Designing an antibody Fv against a halobacterial HTH domain

Target sequence, from an HTH domain-containing protein of Halobacteria: MGDVEYDMPGKDRDEESGQYTDTYSAEAMLRAIRELGGLAGTSDVAEEVGCARDTAYKKLKKLQDENRVESRKVGGALVWHVVEGNE

Starting Fv: VH: EVQLVQSGAEVKKPGESLKISCKGSGYKFEEYALGWVRQMPGKGLEWMGIIFIYFRVTRYSPSFQGQVTISADKSISTAYLQWSSLKASDTAMYYCARFHVGGDDIDDGDYWGQGTLVTVSS VL: QSVLTQPPSVSGAPGQRVTISCTGSSSNTRRRYSVHWYQQLPGTAPKLLIYGQNKGPSGVPDRFSGSKSGTSASLAITGLQSEDEADYYCQSSKRSFTAQVFGGGTKLTVL

Backbone model:
């Protein structure tokens, strides 16, 4: 049942859920956009979270596919906006 | 061919309201941000704020937060700068500019309106 | 208070080189921000002169150039001409679309 001598954990992990804790989580991306005033470019999100730009982009695209953020080009650069629920 | 055409000069008294306009043409209006810049007589350029047209999101310089309202009407490709109660210290030239977002921030103002002179005196 | 400092004036004779500095505080040292330069001829609206530190829009002569190092940016004008007499402003984004910052402006006089 339990882990013995920590030969299981390579990363922080929630054993019951099977999920890894991840400093680049969806919640971290949404928090970053909100901290940046509700609109943010990909590189600013990456800097706020502390990850690579491509990592932030992939996470943000996933959030967009889930309808949790939207994006538009503003003068040629991609800007992300958090989709709020019912107001 | 990109143009920003501003409304004409205004002469007002303290306490009056005012709404000036900036109409864009020659580009897809909602695909850019539009900012407002104040220039007091004999002084430099001061950032006032910006509107991201598509998102209808505004950002204000701290010095102007609560002092003016920036808005837009996409259907007529027009942005606005509005005061509810003018002061003599609002006497200035006001420019609008289209802001190009390079990288991930507001970068450069690539096209500017001709300016709207607002004079507030008793 | 401005976080971008420019000399209030510079001058040069026709044909000479002049430079205009734009020095920021530590809050302007973010690697991903850019510095832009604007020319304002007397009685006219500002015009974008240099963007992205060193790039010029079409129609801007090559004798205008920009550079950036650390917290400092510089506009250089070579082959100075009388029509270059104007006010020059630097601009940067402080962060997160919440504060654009203009320098205080530099009056260029051609002697």
């Amino acid at each position: 049942m339990g882990d013995v001598e920590y030969d299981m954990p390579g990363k922080d992990r929630d054993e019951e859920s099977g999920q890894y804790t991840d400093t680049y989580s969806a919640e971290a991306m949404l928090r970053a956009i909100r901290e940046l005033g509700g609109l943010a470019g990909t590189s600013d999100v990456a800097e706020e979270v502390g990850c690579a730009r491509d990592t932030a982009y992939k996470k943000l695209k996933k959030l967009q596919d889930e309808n949790r953020v939207e994006s538009r080009k503003v003068g040629g650069a991609l800007v992300w906006h958090v989709v709020e629920g019912n107001e | 061919e990109v143009q920003l055409v501003q409304s004409g000069a205004e002469v007002k008294k303290p306490g009056e309201s005012l709404k000036i306009s900036c109409k864009g043409s020659g580009y897809k209006f909602e695909e850019y941000a539009l900012g407002w810049v104040r220039q007091m007589p004999g002084k430099g350029l001061e950032w006032m704020g910006i509107i991201f047209i598509y998102f209808r999101v505004t950002r204000y310089s701290p010095s102007f937060q609560g002092q003016v309202t920036i808005s837009a009407d996409k259907s007529i490709s027009t942005a606005y700068l509005q005061w509810s109660s003018l002061k003599a210290s609002d006497t200035a030239m006001y420019y609008c500019a289209r802001f190009h977002v390079g990288g991930d921030d507001i970068d450069d103002g690539d096209y500017w309106g001709q300016g709207t002179l607002v004079t507030v005196s008793s | 208070q401005s976080v971008l400092t420019q000399p209030p004036s510079v001058s040069g004779a026709p044909g000479q080189r002049v430079t205009i500095s734009c020095t920021g505080s530590s809050s302007n040292t973010r690697r991903r921000y850019s510095v832009h330069w604007y020319q304002q001829l007397p009685g006219t609206a500002p015009k974008l002169l240099i963007y992205g530190q060193n790039k010029g829009p079409s129609g801007v002569p090559d004798r205008f150039s920009g550079s950036k190092s650390g917290t400092s940016a510089s506009l250089a004008i070579t082959g100075l001409q009388s029509e270059d007499e104007a006010d020059y402003y630097c601009q940067s984004s402080k962060r997160s679309f919440t504060a654009q910052v203009f320098g205080g402006g530099t009056k260029l006089t051609v002697l």

The site combined a hydrophobic patch (Leu39, Val74, Val79), a turn at Gly75 and Gly76, and a helix carrying Thr42, Ser43, Asp44 and Glu47. Arg53 and Arg72 supplied positive charge. Binder residues are marked HC (heavy chain) or LC (light chain), unmarked residues are the target's, and numbering is sequential along each chain. Every structure was predicted, and every binding outcome was computed from the modelled interface rather than measured.

The first candidate, HC V101L and G103E with LC R32G, was expected to bind about as well as the start, which remained the incumbent, the best design so far. HC Glu103 gained a salt bridge to Arg53, but removing LC Arg32 cost bridges to Asp44 and Glu47, and HC Asp104 lost its hydrogen bonds to Ser43. Gains and losses may have cancelled.

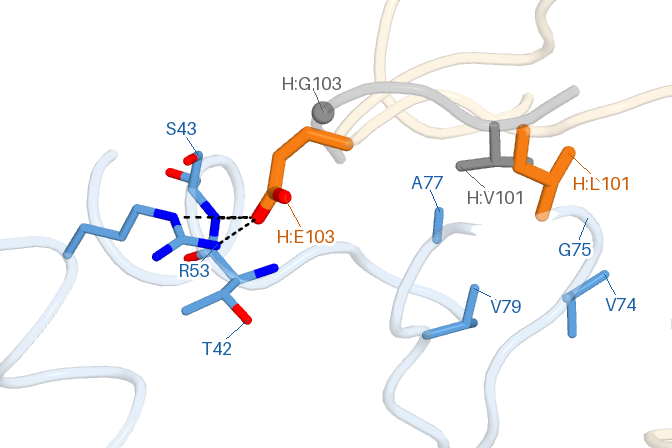
HC G103E and V101L near Ser43, Arg53 and Val74, with old side chains gray, new ones orange and target residues blue. Each close-up shows one of several predicted models, with close polar atoms joined by dashes; the description keeps to bonds found in a majority of the models.

HC D104Q with LC R30N and R32H also left expected binding about unchanged and was set aside. Hydrogen bonds to Thr42 and Ser43 disappeared, as did both arginines' salt bridges. LC Arg95 paired with Glu47 instead, perhaps compensating.

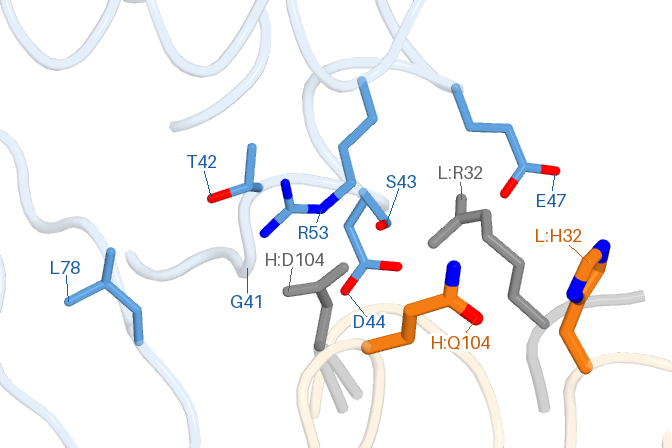
HC D104Q and LC R32H near Ser43, Asp44 and Glu47.

HC Y54E and R59F with LC S96W was expected to be a weaker binder. HC Tyr54 had hydrogen-bonded to Arg72, and HC Arg59 to the Gly37 backbone, a bond phenylalanine's side chain cannot make. The candidate could not be placed reliably, so its contacts were unknown.

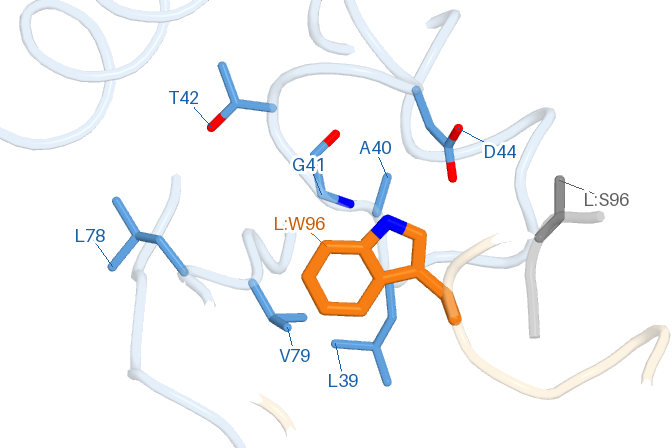
LC S96W laid onto the earlier pose, near Leu39, Ala40 and Asp44.

HC G103E and D105E, both in CDR-H3, gave an expected stronger binder and a new incumbent. HC Asp105 had lacked a steady contact, whereas HC Glu105 hydrogen-bonded to the Thr42 and Ser43 backbone and the Ser43 side chain, and formed a salt bridge with Arg53. The exposed amides at the start of a helix suit a carboxylate, and glutamate's extra length plausibly helped it reach them. HC Glu103 only grazed Ala77, though neither replacement was tested alone.

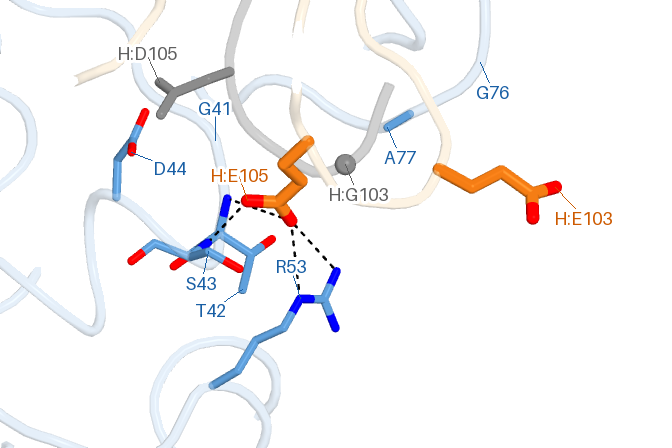
HC D105E and G103E near Thr42, Ser43 and Arg53, with the old binder laid onto the new pose.

Weaker binding was expected from HC F55N, V101N and E105N. In CDR-H2, HC Phe55 had rested against Leu39, Glu70, Arg72, Val79 and His81. Small, polar asparagine held no steady contact there or at HC 105, and the pose shifted, probably because two anchors went together.

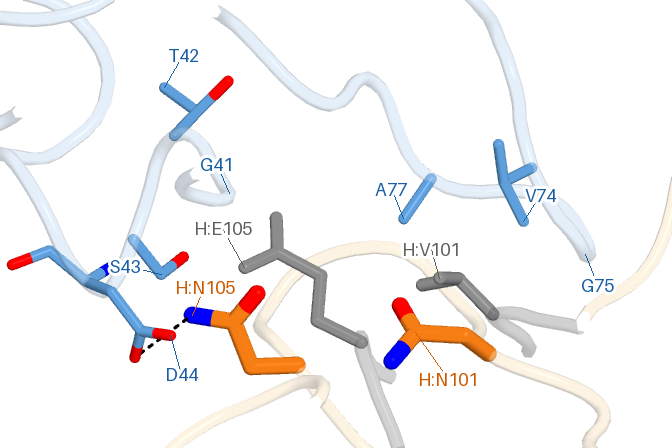
HC V101N and E105N near Ser43, Gly75 and Ala77.

HC Y32L and F55Y with LC S96V was expected to be a far weaker binder, and no dependable pose emerged. HC Tyr32 had covered Gly75, and LC Ser96 had hydrogen-bonded to Asp44. Valine lacks serine's hydroxyl, while a hydroxyl added at HC 55 might suit the hydrophobic patch poorly.

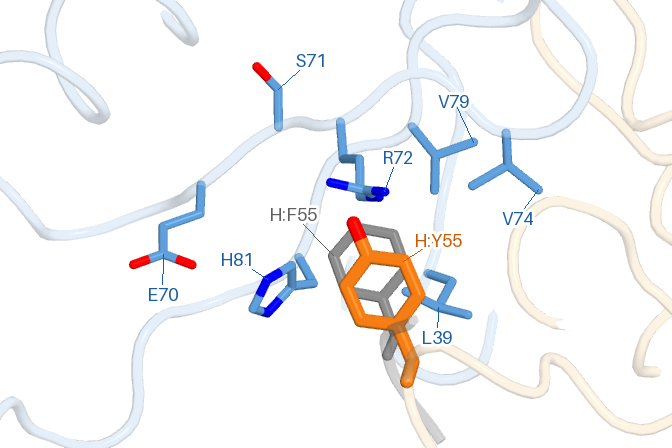
HC F55Y near Leu39, Arg72, Val79 and His81.

HC E105D with LC R95N likewise gave a far weaker expected binder, with no trustworthy placement. Shortening HC Glu105 might have strained its hydrogen bonds. LC Arg95 had only brushed Asp44 and Glu47, but its charge could have mattered near those acids.

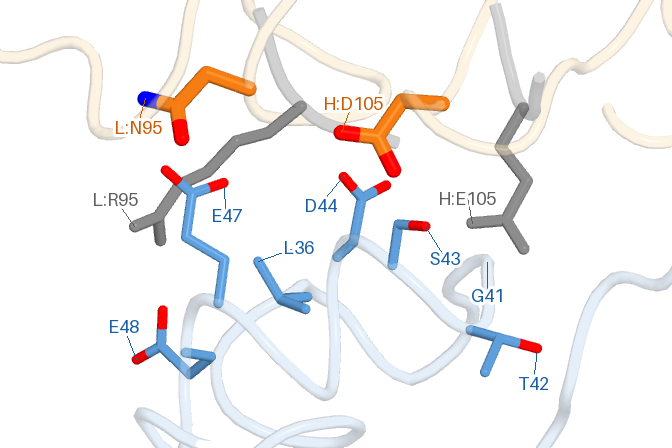
HC E105D and LC R95N laid onto the earlier pose, near Ser43, Asp44 and Glu47.

HC G102D and E103S with LC F97I was expected to be a far stronger binder and became the incumbent. Both HC positions stayed at the fringe of the turn, and LC Ile97 lay against Val79 as phenylalanine had. LC Ser96 switched its hydrogen bonding from Asp44 to the Leu36 backbone. These modest changes did not explain so large a gain.

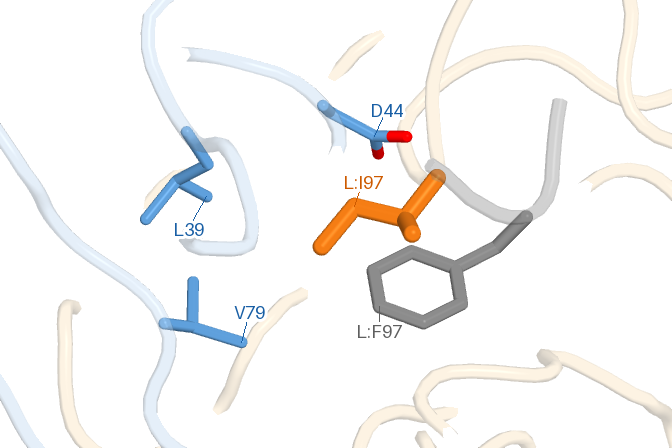
LC F97I near Leu39, Asp44 and Val79.

With HC E31Y and LC R30K and R32H, a far weaker binder was expected. All three original residues had formed salt bridges: HC Glu31 with Arg72, LC Arg30 with Asp44, and LC Arg32 with Asp44 and Glu47. Disturbing them together may have been too costly, although the new pose was too uncertain to tell.

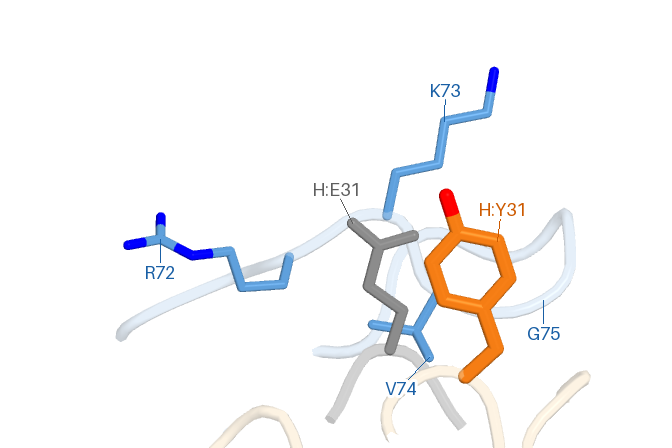
HC E31Y near Arg72 and Gly75.

HC V101L and D107V with LC S96G yielded an expected stronger binder, and all three replacements were carried forward. The side chain of HC Val101 had packed against Ala77; the longer leucine also reached Val74 and Val79, while keeping backbone hydrogen bonds to Val74 and Gly76. HC Val107 made no lasting contact, and LC Gly96 gave up the bond to Leu36. Fuller hydrophobic packing may have helped, though HC V101L had brought no net gain among the first candidate's replacements.

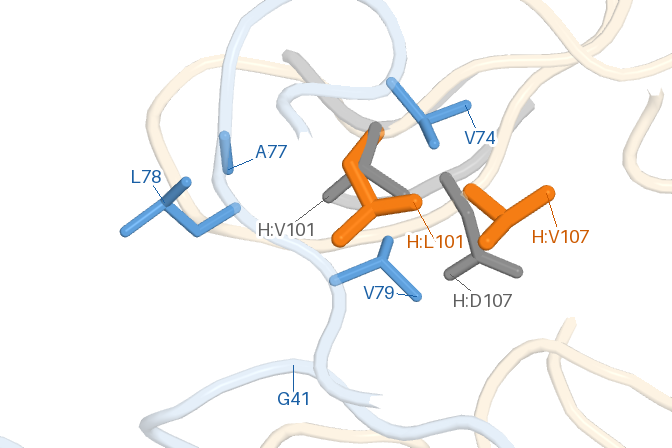
HC V101L and D107V near Val74, Ala77 and Val79.

Expected binding held level with HC E31D and E105D plus LC R30G, so the incumbent stayed. HC Asp105 let go of Thr42 but kept Ser43 and Arg53, and HC Asp31 gained a bridge to Arg72. LC Arg30 had by then been marginal. Tolerance of aspartate here cast suspicion on LC R95N in the earlier pairing.

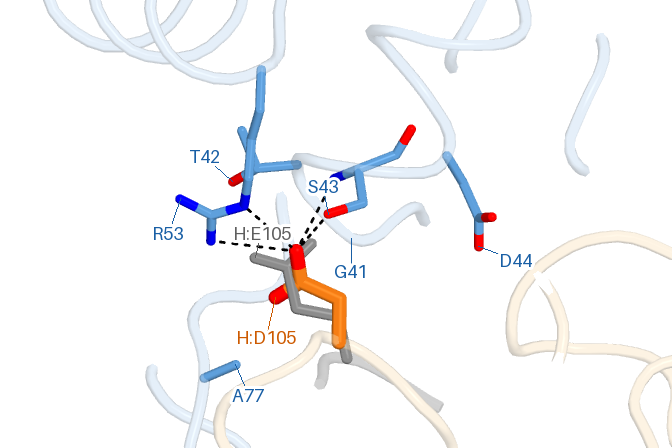
HC E105D near Thr42, Ser43 and Arg53.

HC L101I with LC R95H and I97L was expected to be a weaker binder. HC Ile101, branched closer to its backbone, lost Val79 and the hydrogen bond to Val74. LC His95 dropped arginine's bond to the Glu35 backbone, LC Leu97 lost Leu39, and HC Glu105 parted from Arg53. Side-chain shape seemed to matter alongside hydrophobicity.

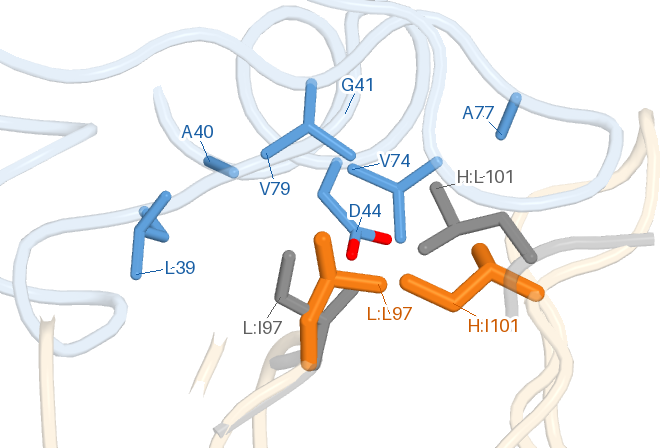
HC L101I and LC I97L near Leu39, Val74 and Val79.

Far weaker binding was expected of HC A33L with LC R95L. LC Leu95 left arginine's partners, Glu35 and Leu36, for Leu39, Ala40 and Val79. HC Leu33, like alanine, hardly reached Val74, while the backbone bonds from HC Glu31 to Gly75 and HC Leu101 to Val74 broke. New packing apparently could not repay a loosened grip on the turn.

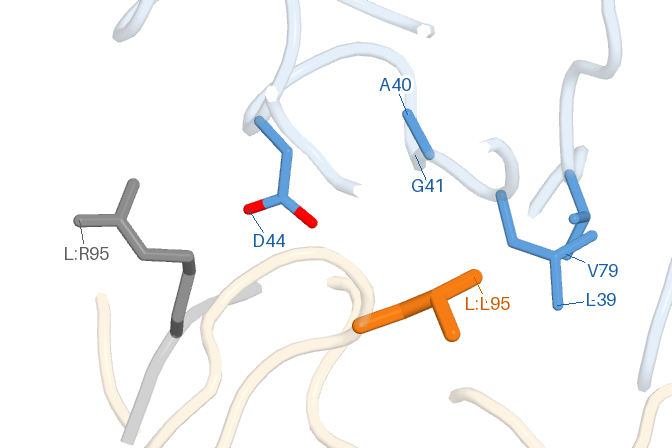
LC R95L near Leu39, Ala40 and Val79, with the old binder laid onto the new pose.

The candidate carrying HC F52L and LC R30Y and R31W was expected to be a far weaker binder. HC Leu52 kept phenylalanine's contacts with Leu39 and Val74 and added Val79. Neither new aromatic engaged the target, however, whereas LC Arg31 had touched Ser43, and CDR-L3 lost its hydrogen bonds to Glu35 and Leu36.

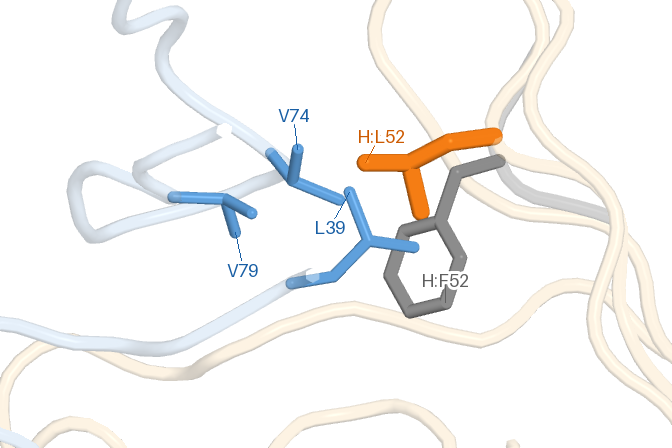
HC F52L near Leu39, Val74 and Val79.

HC E31R and F52L with LC R31G also made a far weaker expected binder. HC Arg31 preserved the backbone bond to Gly75 despite the reversed charge. HC Leu52 traded Val74 for Val79, LC Gly31 lost Ser43, and LC Ile97 slipped off Leu39, suggesting poorer coverage of the hydrophobic patch.

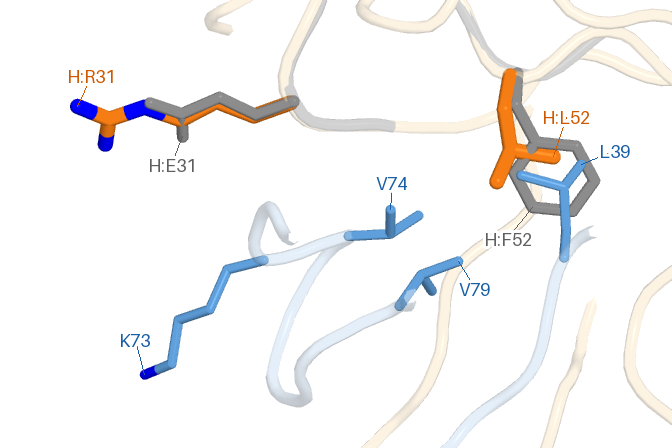
HC E31R and F52L near Leu39, Lys73 and Val74.

For HC Y32F, F52L and Y54H, the expectation was again a far weaker binder. HC Phe32 still covered Gly75, and HC His54 hydrogen-bonded to Arg72, but HC Phe55 came away from Leu39, Val79 and His81. HC Leu52 still touched the patch, yet its presence in three large losses suggested that the flat aromatic ring mattered, although no candidate isolated it.

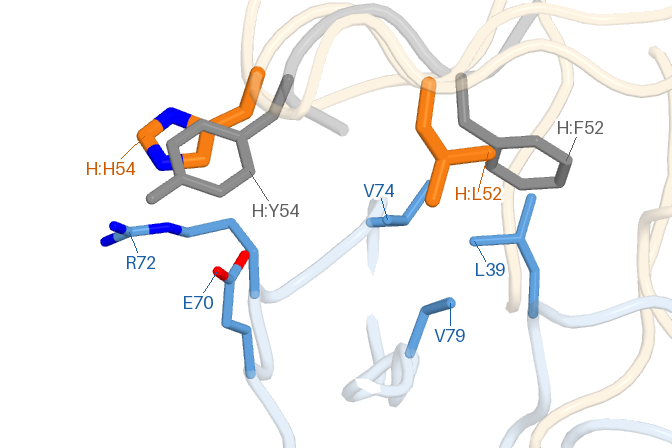
HC F52L and Y54H near Leu39, Arg72 and Val74.

HC E105D with LC R31A and I97P was expected to be a comparable binder and was not kept. HC Asp105 retained Ser43 and Arg53, and LC Pro97 held Leu39 and Ala40 without Val79. LC Ala31 lost Ser43, making that contact an unlikely sole cause of the earlier losses.

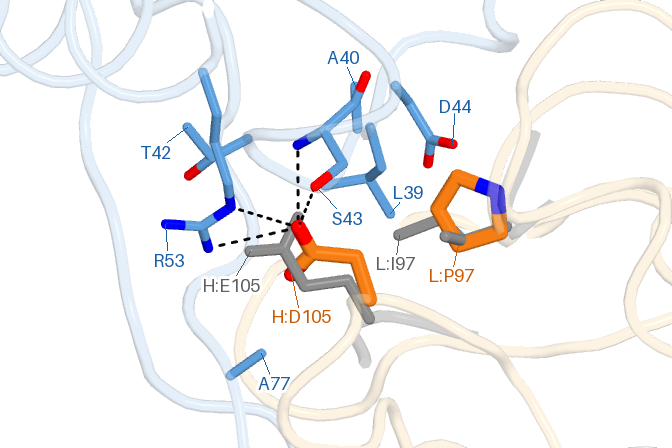
HC E105D and LC I97P near Leu39, Ser43 and Arg53.

HC H100M and E105D with LC R31Y brought no clear change in expected binding, and the incumbent stood. HC Met100 covered Gly75 as histidine had. HC Asp105 lost Arg53 but bonded to the backbone from Thr42 to Asp44. LC Tyr31 left Ser43, perhaps offset by new bonds from LC Arg32 and LC Tyr33 to Asp44.

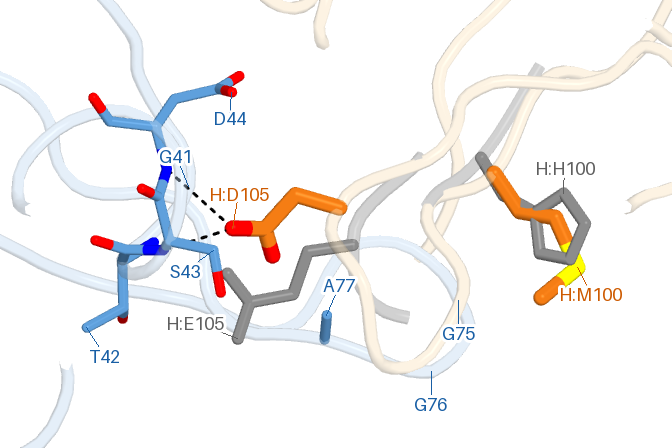
HC E105D and H100M near Thr42, Ser43, Asp44 and Gly75.

The best design was the tenth candidate, expected to be a far stronger binder than the start, with a confidently predicted interface. Relative to the start, it carried HC V101L, G102D, G103S, D105E and D107V, and LC S96G and F97I.

Final Fv: VH: EVQLVQSGAEVKKPGESLKISCKGSGYKFEEYALGWVRQMPGKGLEWMGIIFIYFRVTRYSPSFQGQVTISADKSISTAYLQWSSLKASDTAMYYCARFHLDSDEIVDGDYWGQGTLVTVSS VL: QSVLTQPPSVSGAPGQRVTISCTGSSSNTRRRYSVHWYQQLPGTAPKLLIYGQNKGPSGVPDRFSGSKSGTSASLAITGLQSEDEADYYCQSSKRGITAQVFGGGTKLTVL

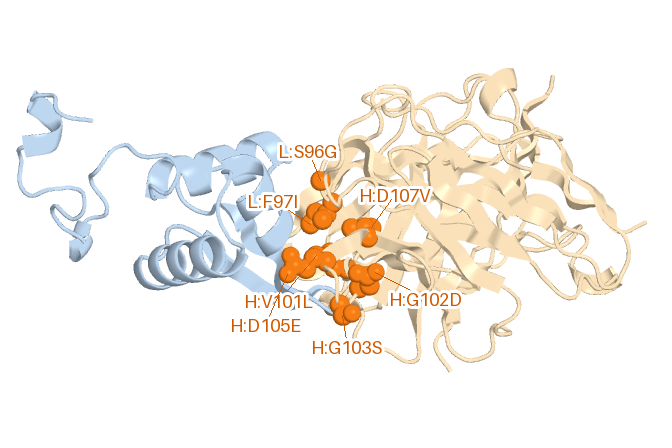
The final complex, with the target pale blue, the binder pale orange and side chains that differ from the start as orange spheres.

The predictions favored covering the hydrophobic patch with aromatic HC Phe52 and HC Phe55 and aliphatic HC Leu101 and LC Ile97, while HC 31 and HC 101 held the turn through backbone hydrogen bonds. They favored a carboxylate at HC 105 against the start of the helix, with glutamate in the best design and aspartate tolerated in later candidates, and arginine at LC 95 beside Glu35 and Leu36. The CDR-L1 arginines were often replaceable. Although replacements always came in groups, the results argued against leucine at HC 52, more polar residues at HC 55, and giving up LC Arg95.